Designing a minibinder against a Microbacterium peroxiredoxin

This site on a Microbacterium peroxiredoxin mixes aromatic rings with small polar side chains and charged groups, many of them on loops. The chemical problem for a binder is to cover the nonpolar surface without stripping water from polar groups that it cannot then pair. Nothing here was measured: the structures and the effects on binding both come from computational prediction.

Target sequence: MLSIGDVAPEFDLPDQHGRRLRLSDLRGTRTVLVFLPLAFSAVCAGELEQLSADERIFEAAGAEVVGVTVDSMFSLRAWADSVATSIRLLSDFWPHGAVSARYEAFDAARGRAQRVTVAIDGEGRVVTTFSTPADRARTTEMYVSALAEFDRSA

Starting design, a helical minibinder of 64 residues: MSRKEKLELVDEALELAKIFQKPEFQKLDGTKSWEVQKETFDKLYEKYGVTEEEVMKRLEKENQ

Folding the sequences together gives this model.
């Protein structure tokens, strides 16, 4: 995983609505990048539902949560609609998993992202990272702990 | 391209996405499966005479 204090790798990816998002667009904003293996898988669906239910904790921290998978933007659109979420999901579809790999969050053997979360400050620096195995959902407590790291220098 | 044709393009792309979610596609060699998907979407865009960028702009407008 990336190290604390690293410059977060740039990206320029479309979301499920065809809107591009670049890391540079998020300067001045706290960002929580949530890498997810595949749209529609049971563990990922539960995680996306939980992130939507927990939106208030991200809002309270002034942080934008953004998901990233290797699925096409059309798959992500269908997935976001099925969960009824407004969370932005970025399509790391082509080149396949290239951004996920730059974030050290790509499983090349399976061709999908790993369950890696990266918290990035408003200046584009990694504040913390955490992960779980492919078969274990990340918990609200893990996100709360990561969000608290944004305020450690205060 | 007319509004009706753009809606047909989006509908076709969503149907292809459902096919690509099926386990038999996801069990292919990971890189090969994604190459097939990329080629399939590119051919769909060519059928309608559009670029991927134009498709993205259409999707964006439908959210507003």

In the starting model, the binder's helices 1 and 3 gather around the target's Phe74. Helix 3 also meets target Phe93 and Trp94, and helix 4 runs from Met73 toward His17. Each candidate is made from the template, meaning the best design so far, and compared with it.

Candidate 1. Thr31→Ser and Lys38→Glu, both in helix 3, are together predicted to weaken binding. Lys38 lies against the target's Phe93 and Trp94, whereas Glu only grazes Phe93, and Ser31 gives up a faint contact with target His96. The binder also shifts, trading contacts such as its Tyr45 on target Phe74 for others. Lysine's long, positively tipped chain probably suits aromatic rings better than a carboxylate does, though the edits are not tested separately. The template stays.

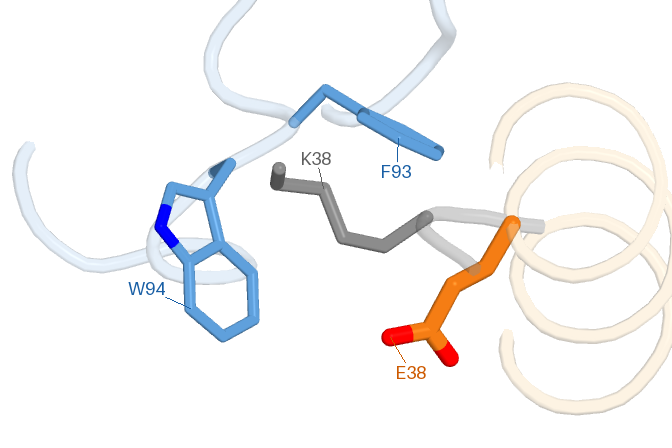
Binder Lys38→Glu beside target Phe93 and Trp94, with the old side chain in gray, the new one in orange and target residues in blue. In every panel, a dashed line is a polar contact in that particular model; only those that persist from model to model count as bonds in the text.

Candidate 2. With Ala17→Gln in helix 1 and Lys38→Tyr in helix 3, the design is expected to be a much weaker binder. Ala17 sits against the target's Phe74 and Ser75, and Lys38 against Phe93 and Trp94, but the variant has no reliable binding pose. Glutamine may be too large for the alanine's place, or tyrosine may fit poorly among the rings. Neither edit is kept.

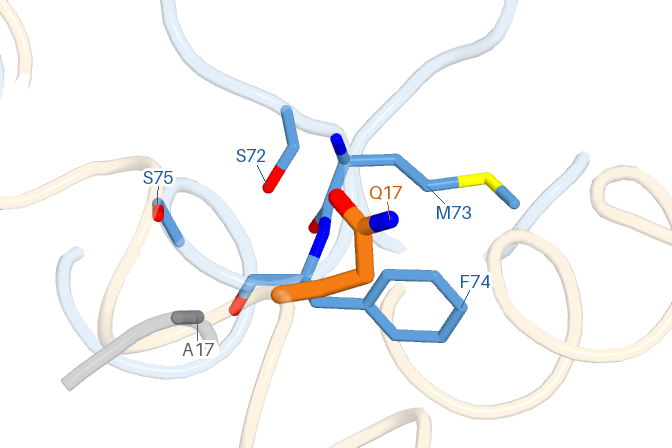
Binder Ala17→Gln, laid onto the template's pose, with target Ser72, Met73, Phe74 and Ser75.

Candidate 3. Gln21→Asp, in helix 1, is predicted to destabilize the complex severely. Gln21 rests on the target's Phe40, and with Asp the binder can no longer be placed with confidence. A shorter, charged side chain is plausibly a poor cover for that ring, and it could also be repelled by the nearby target Asp71. Gln21 stays.

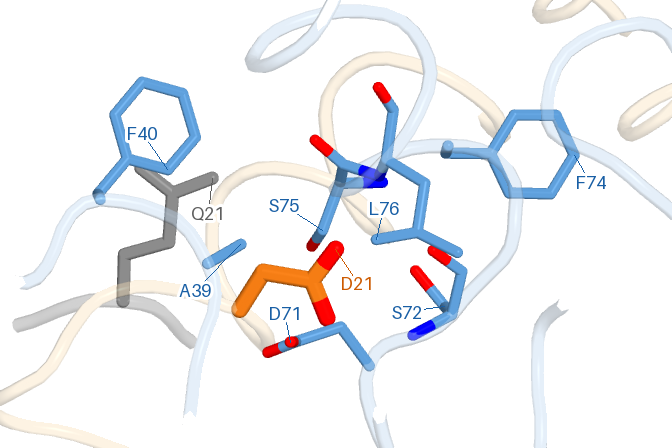
Binder Gln21→Asp, laid onto the template's pose, with target residues including Phe40, Asp71 and Ser75.

Candidate 4. Leu14→Ala, also in helix 1, is predicted to weaken binding greatly. Leu14 is among the residues touching the target's Phe74, and the variant settles into no convincing pose. Cutting leucine back to a methyl group probably removes nonpolar packing that supports the interface, the binder's own fold, or both. The edit is dropped.

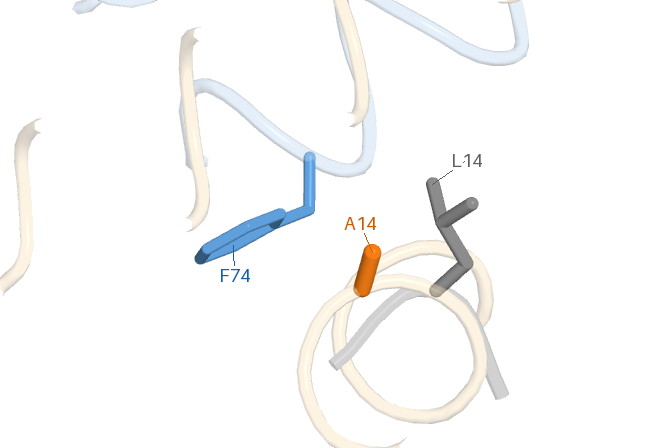
Binder Leu14→Ala, laid onto the template's pose, with target Phe74.

Candidate 5. Lys4→Glu and Ala13→Gly, both in helix 1, give what is expected to be a stronger binder. Position 4 has no lasting target contact either way. Ala13 presses on the target's Phe74, while Gly only brushes it. Binder Phe20 now meets target Phe40, and binder Gln37 meets target Asp71, although helix 4 loses its hydrogen bonds to target His17 and its Leu59 leaves Phe74. Removing the methyl may let the binder settle differently around the ring, but the credit cannot be divided between the edits. This design becomes the template.

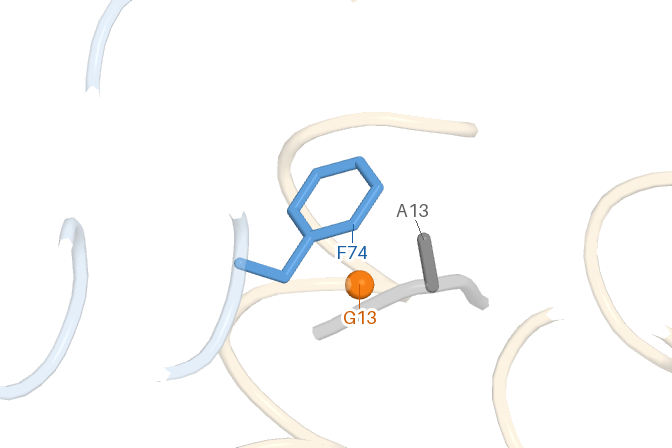
Binder Ala13→Gly with target Phe74.

Candidate 6. Lys61→Glu, in helix 4, leaves predicted binding about the same. Neither side chain makes a steady contact with the target, which may be why reversing the charge matters so little. The template keeps Lys61.

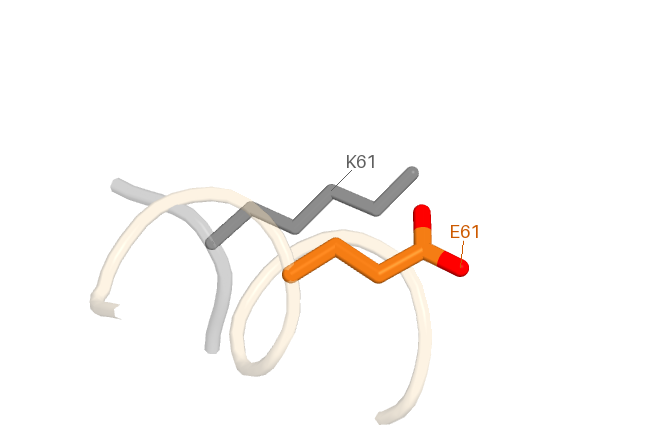
Binder Lys61→Glu, with no target residue close enough to draw.

Candidate 7. Lys38→Leu, in helix 3, is predicted to destabilize the complex. Leu touches the target's Phe93 just as Lys does, but other contacts go: binder Phe20 leaves target Phe40, binder Gln37 no longer lies against Asp71, and the backbone hydrogen bond from binder Thr31 to target Arg110 disappears. Nonpolar character alone seems insufficient here. A preference for lysine's reach, flexibility or positive charge would also fit the Glu and Tyr variants, and Lys38 is retained.

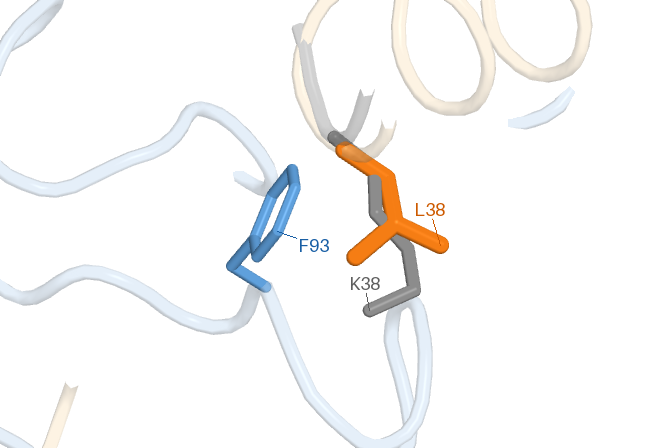
Binder Lys38→Leu with target Phe93.

Candidate 8. The pair Gln26→His in helix 2 and Leu59→Ile in helix 4 is expected to make a weaker binder. His preserves glutamine's packing on the target's Phe40 and its hydrogen bond to that residue's backbone, and adds contact with Ser41. Ile59 touches target Gly18 instead of Met73, and binder Met56 loses target Pro14. Isoleucine branches closer to the backbone and may seat helix 4 less well, though the histidine could equally be responsible. Both edits are discarded.

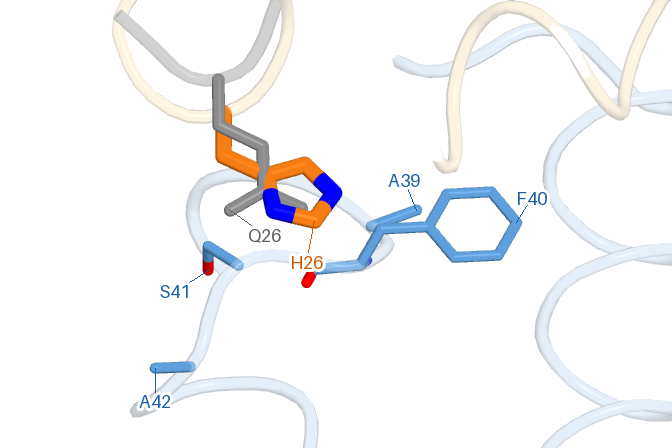
Binder Gln26→His with target Ala39, Phe40, Ser41 and Ala42.

Candidate 9. Leu44→Lys, in helix 3, is predicted to weaken binding sharply. In the template Leu44 lies against the target's Phe74, and with Lys no dependable pose emerges. The likely cost is a charged group in a nonpolar cluster, where it would lose water without gaining a partner. Leu44 remains.

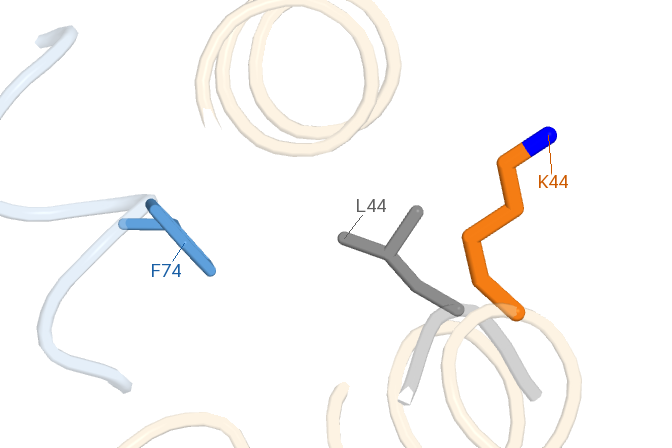
Binder Leu44→Lys with target Phe74.

Candidate 10. Phe41→His, in helix 3, is expected to produce a far weaker binder. Phe41 packs against the target's Ser72 and Phe74. His still touches Phe74 and even forms a hydrogen bond to Ser72. That bond apparently cannot make up for replacing a nonpolar ring with a smaller, polar one, and the template is unchanged.

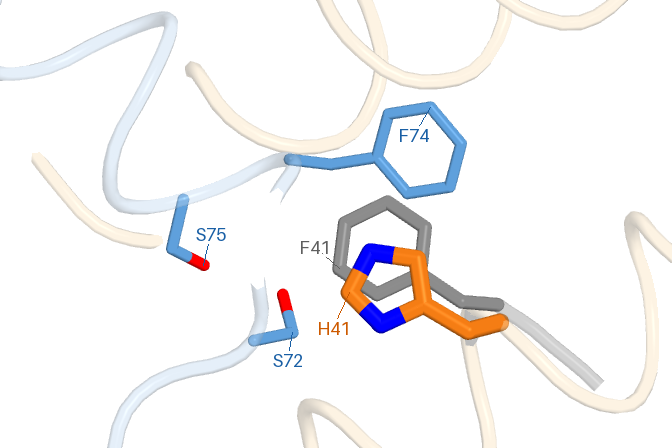
Binder Phe41→His with target Ser72, Phe74 and Ser75.

Candidate 11. Together, Leu9→Thr and Gly13→Asp in helix 1 are predicted to destabilize the complex greatly. Leu9 contacts the target's Phe74 and Gly13 skims it, while the variant's placement is too uncertain to assign contacts. Threonine offers less nonpolar surface, and aspartate would put bulk and charge beside the ring. Either could explain the result, and neither is carried forward.

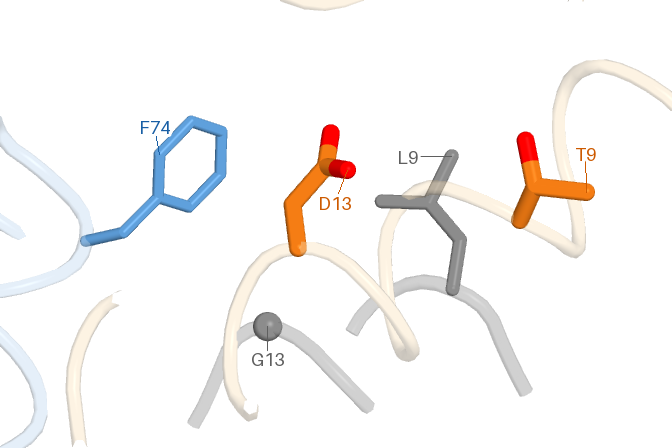
Binder Leu9→Thr and Gly13→Asp with target Phe74.

Candidate 12. Gly13→Leu, in helix 1, is predicted to weaken binding by a large margin. Leu makes fuller contact with the target's Phe74 than Gly does, and binder Phe41 gains target Phe93. However, binder Leu14 leaves target Arg77, binder Phe20 leaves Phe40, and the backbone bond from binder Thr31 to Arg110 is lost. The larger side chain seems to act as a wedge. Read with the Ala and Asp designs, this suggests that position 13 needs to leave room, and Gly stays.

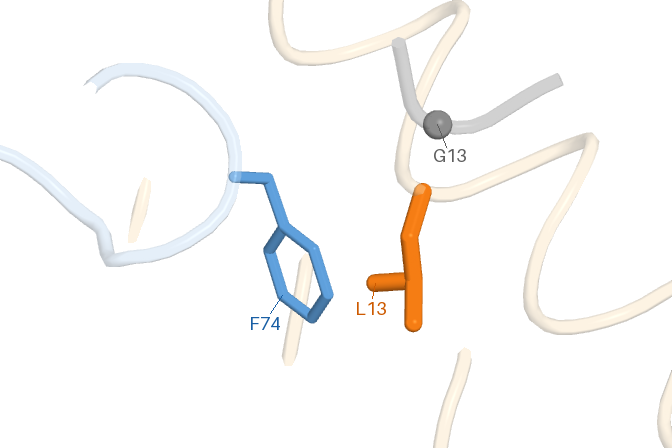
Binder Gly13→Leu with target Phe74.

Candidate 13. Ile19→Thr, in helix 1, is predicted to strengthen binding. Neither residue has a steady contact with the target, so the contacts do not explain the gain. Threonine is smaller and more polar, and might act indirectly through the binder's own structure. The edit joins the template.

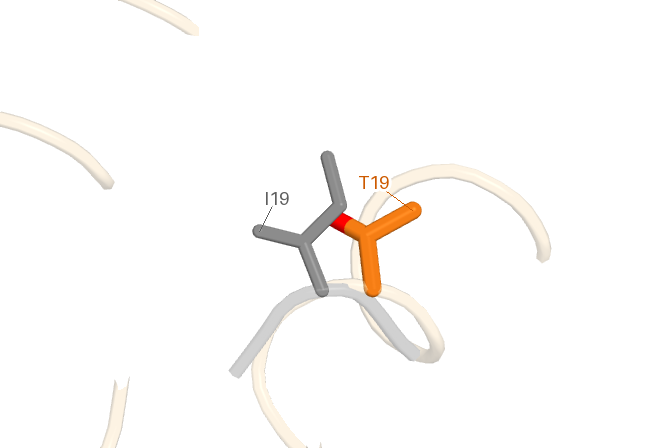
Binder Ile19→Thr, with no target residue near enough to show.

Candidate 14. Lys6→Trp, near the start of helix 1, is predicted to stabilize the complex. Like the lysine, the tryptophan makes no persistent target contact. Its large ring could add packing within the binder, but the interface gives no evidence of a cause. Trp6 is carried forward in the new template.

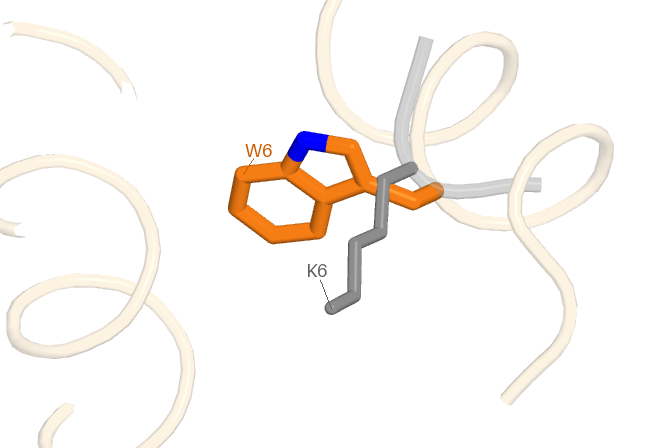
Binder Lys6→Trp, with no target residue within drawing range.

Candidate 15. With Lys47→Phe in helix 3, predicted binding is essentially unchanged. Neither residue engages the target. This exchange of lysine for an aromatic ring resembles the previous one, so any benefit of such an edit appears to depend on its position. The template retains Lys47.

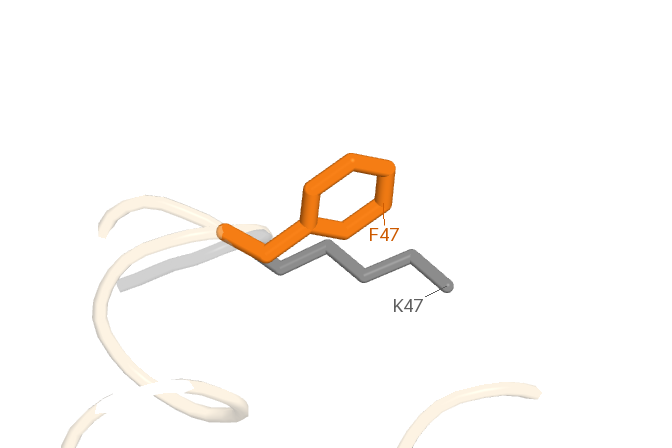
Binder Lys47→Phe, with no target residue close enough to draw.

Candidate 16. Glu52→Pro, at the start of helix 4, is expected to bind about as well as the template. A marginal contact with the target's Phe93 disappears, while binder Met56 gains target Pro14 and binder Glu60 forms a salt bridge with target Arg22. Proline is often tolerated in a helix's first turn, which may apply here. The added contacts bring no clear advantage, and the edit is not adopted.

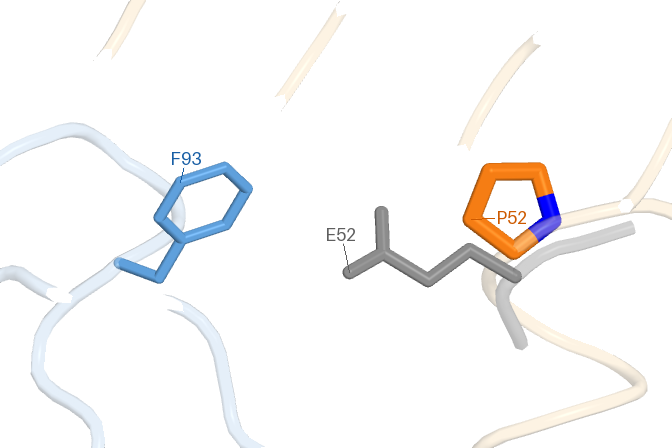
Binder Glu52→Pro with target Phe93.

Candidate 17. Asn63→Ser, at the end of helix 4, has little predicted effect on binding. In the current template Asn63 forms a hydrogen bond to the backbone of the target's His17, and its own backbone bonds to target Arg19. Ser simply rests against Arg19. These bonds at the edge of the interface probably contribute little, since water can readily replace them. The template does not change.

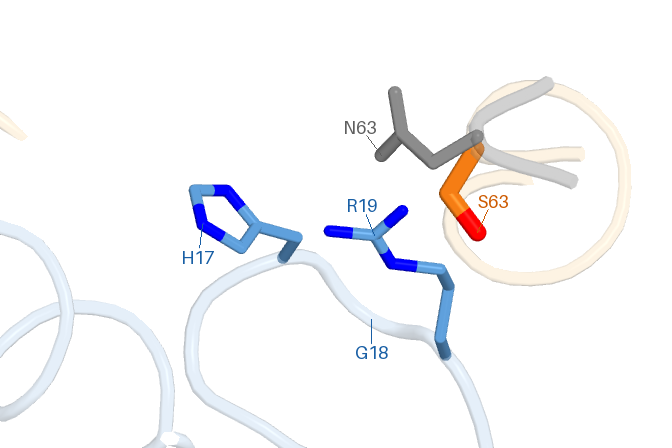
Binder Asn63→Ser with target His17, Gly18 and Arg19.

Candidate 18. Gln37→Asn in helix 3, combined with Met56→Thr in helix 4, is predicted to weaken binding greatly. Gln37 forms hydrogen bonds with the target's Asp71, Ser72 and Ser75, and with the backbone of Ser72. Asn, a methylene shorter, keeps the serine side chains and the packing on Phe93 but loses Asp71 and the backbone bond. Thr56 still touches target Met73. Binder Gln26 gains bonds to the backbone of target Ala39 and Ser41, while binder Lys38 loses Trp94 and binder Glu60 loses Arg20. The shortened reach at position 37 is a plausible cause, though Thr56 may contribute. Neither edit is kept.

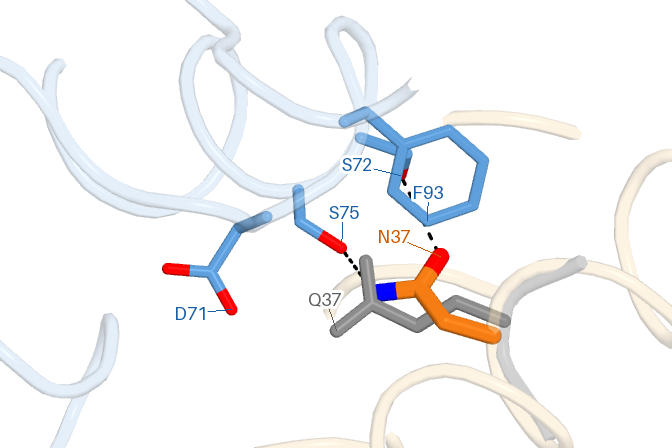
Binder Gln37→Asn with target Asp71, Ser72, Ser75 and Phe93.

The best design overall is candidate 14, which carries Lys4→Glu, Lys6→Trp, Ala13→Gly and Ile19→Thr. It is expected to be a much stronger binder than the starting design, and its interface is modelled with confidence.

Final sequence: MSREEWLELVDEGLELAKTFQKPEFQKLDGTKSWEVQKETFDKLYEKYGVTEEEVMKRLEKENQ

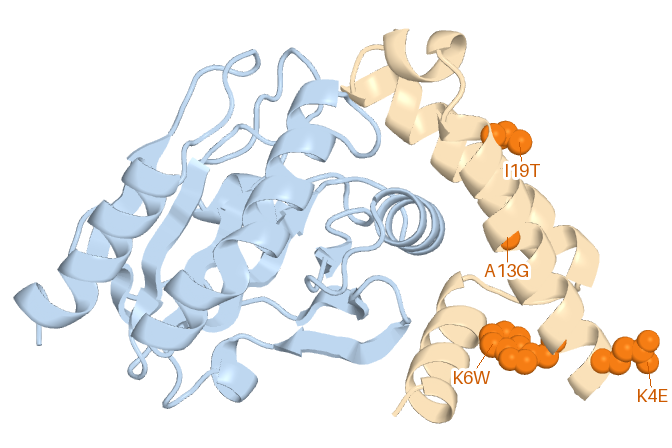
The whole final complex, with the target in pale blue, the binder in pale orange and the side chains that differ from the start as orange spheres.

The predictions favor a nonpolar enclosure for the target's Phe74, with enough room for its ring. On the binder this means Phe at 41, Leu at 44 and a very small residue at 13, preferably Gly. Ala17 and Tyr45 also line the ring in the final model. Leu is favored at 14, where it ends up against target Arg77 and Ala78. Bulk at 13, a small side chain at 14, a polar ring at 41 and charge at 44 are all disfavored.

Around that center, the target's Phe93 and Trp94 are covered by binder Trp34, which is never varied, and by Lys38, which fares better than Leu. Target Phe40 is met by binder Phe20, Gln21 and Gln26, and Asp should be avoided at 21. The polar patch of target Asp71, Ser72 and Ser75 appears to want the full reach of Gln37, while binder Met56 and Leu59 cover target Met73, although the evidence for those positions comes from paired edits. Binder positions 47, 52, 61 and 63 tolerate the replacements tried, and Trp6 and Thr19 are favored without steady target contact. Overall, the predictions favor preserving the fit across these patches over adding a single contact or hydrogen bond.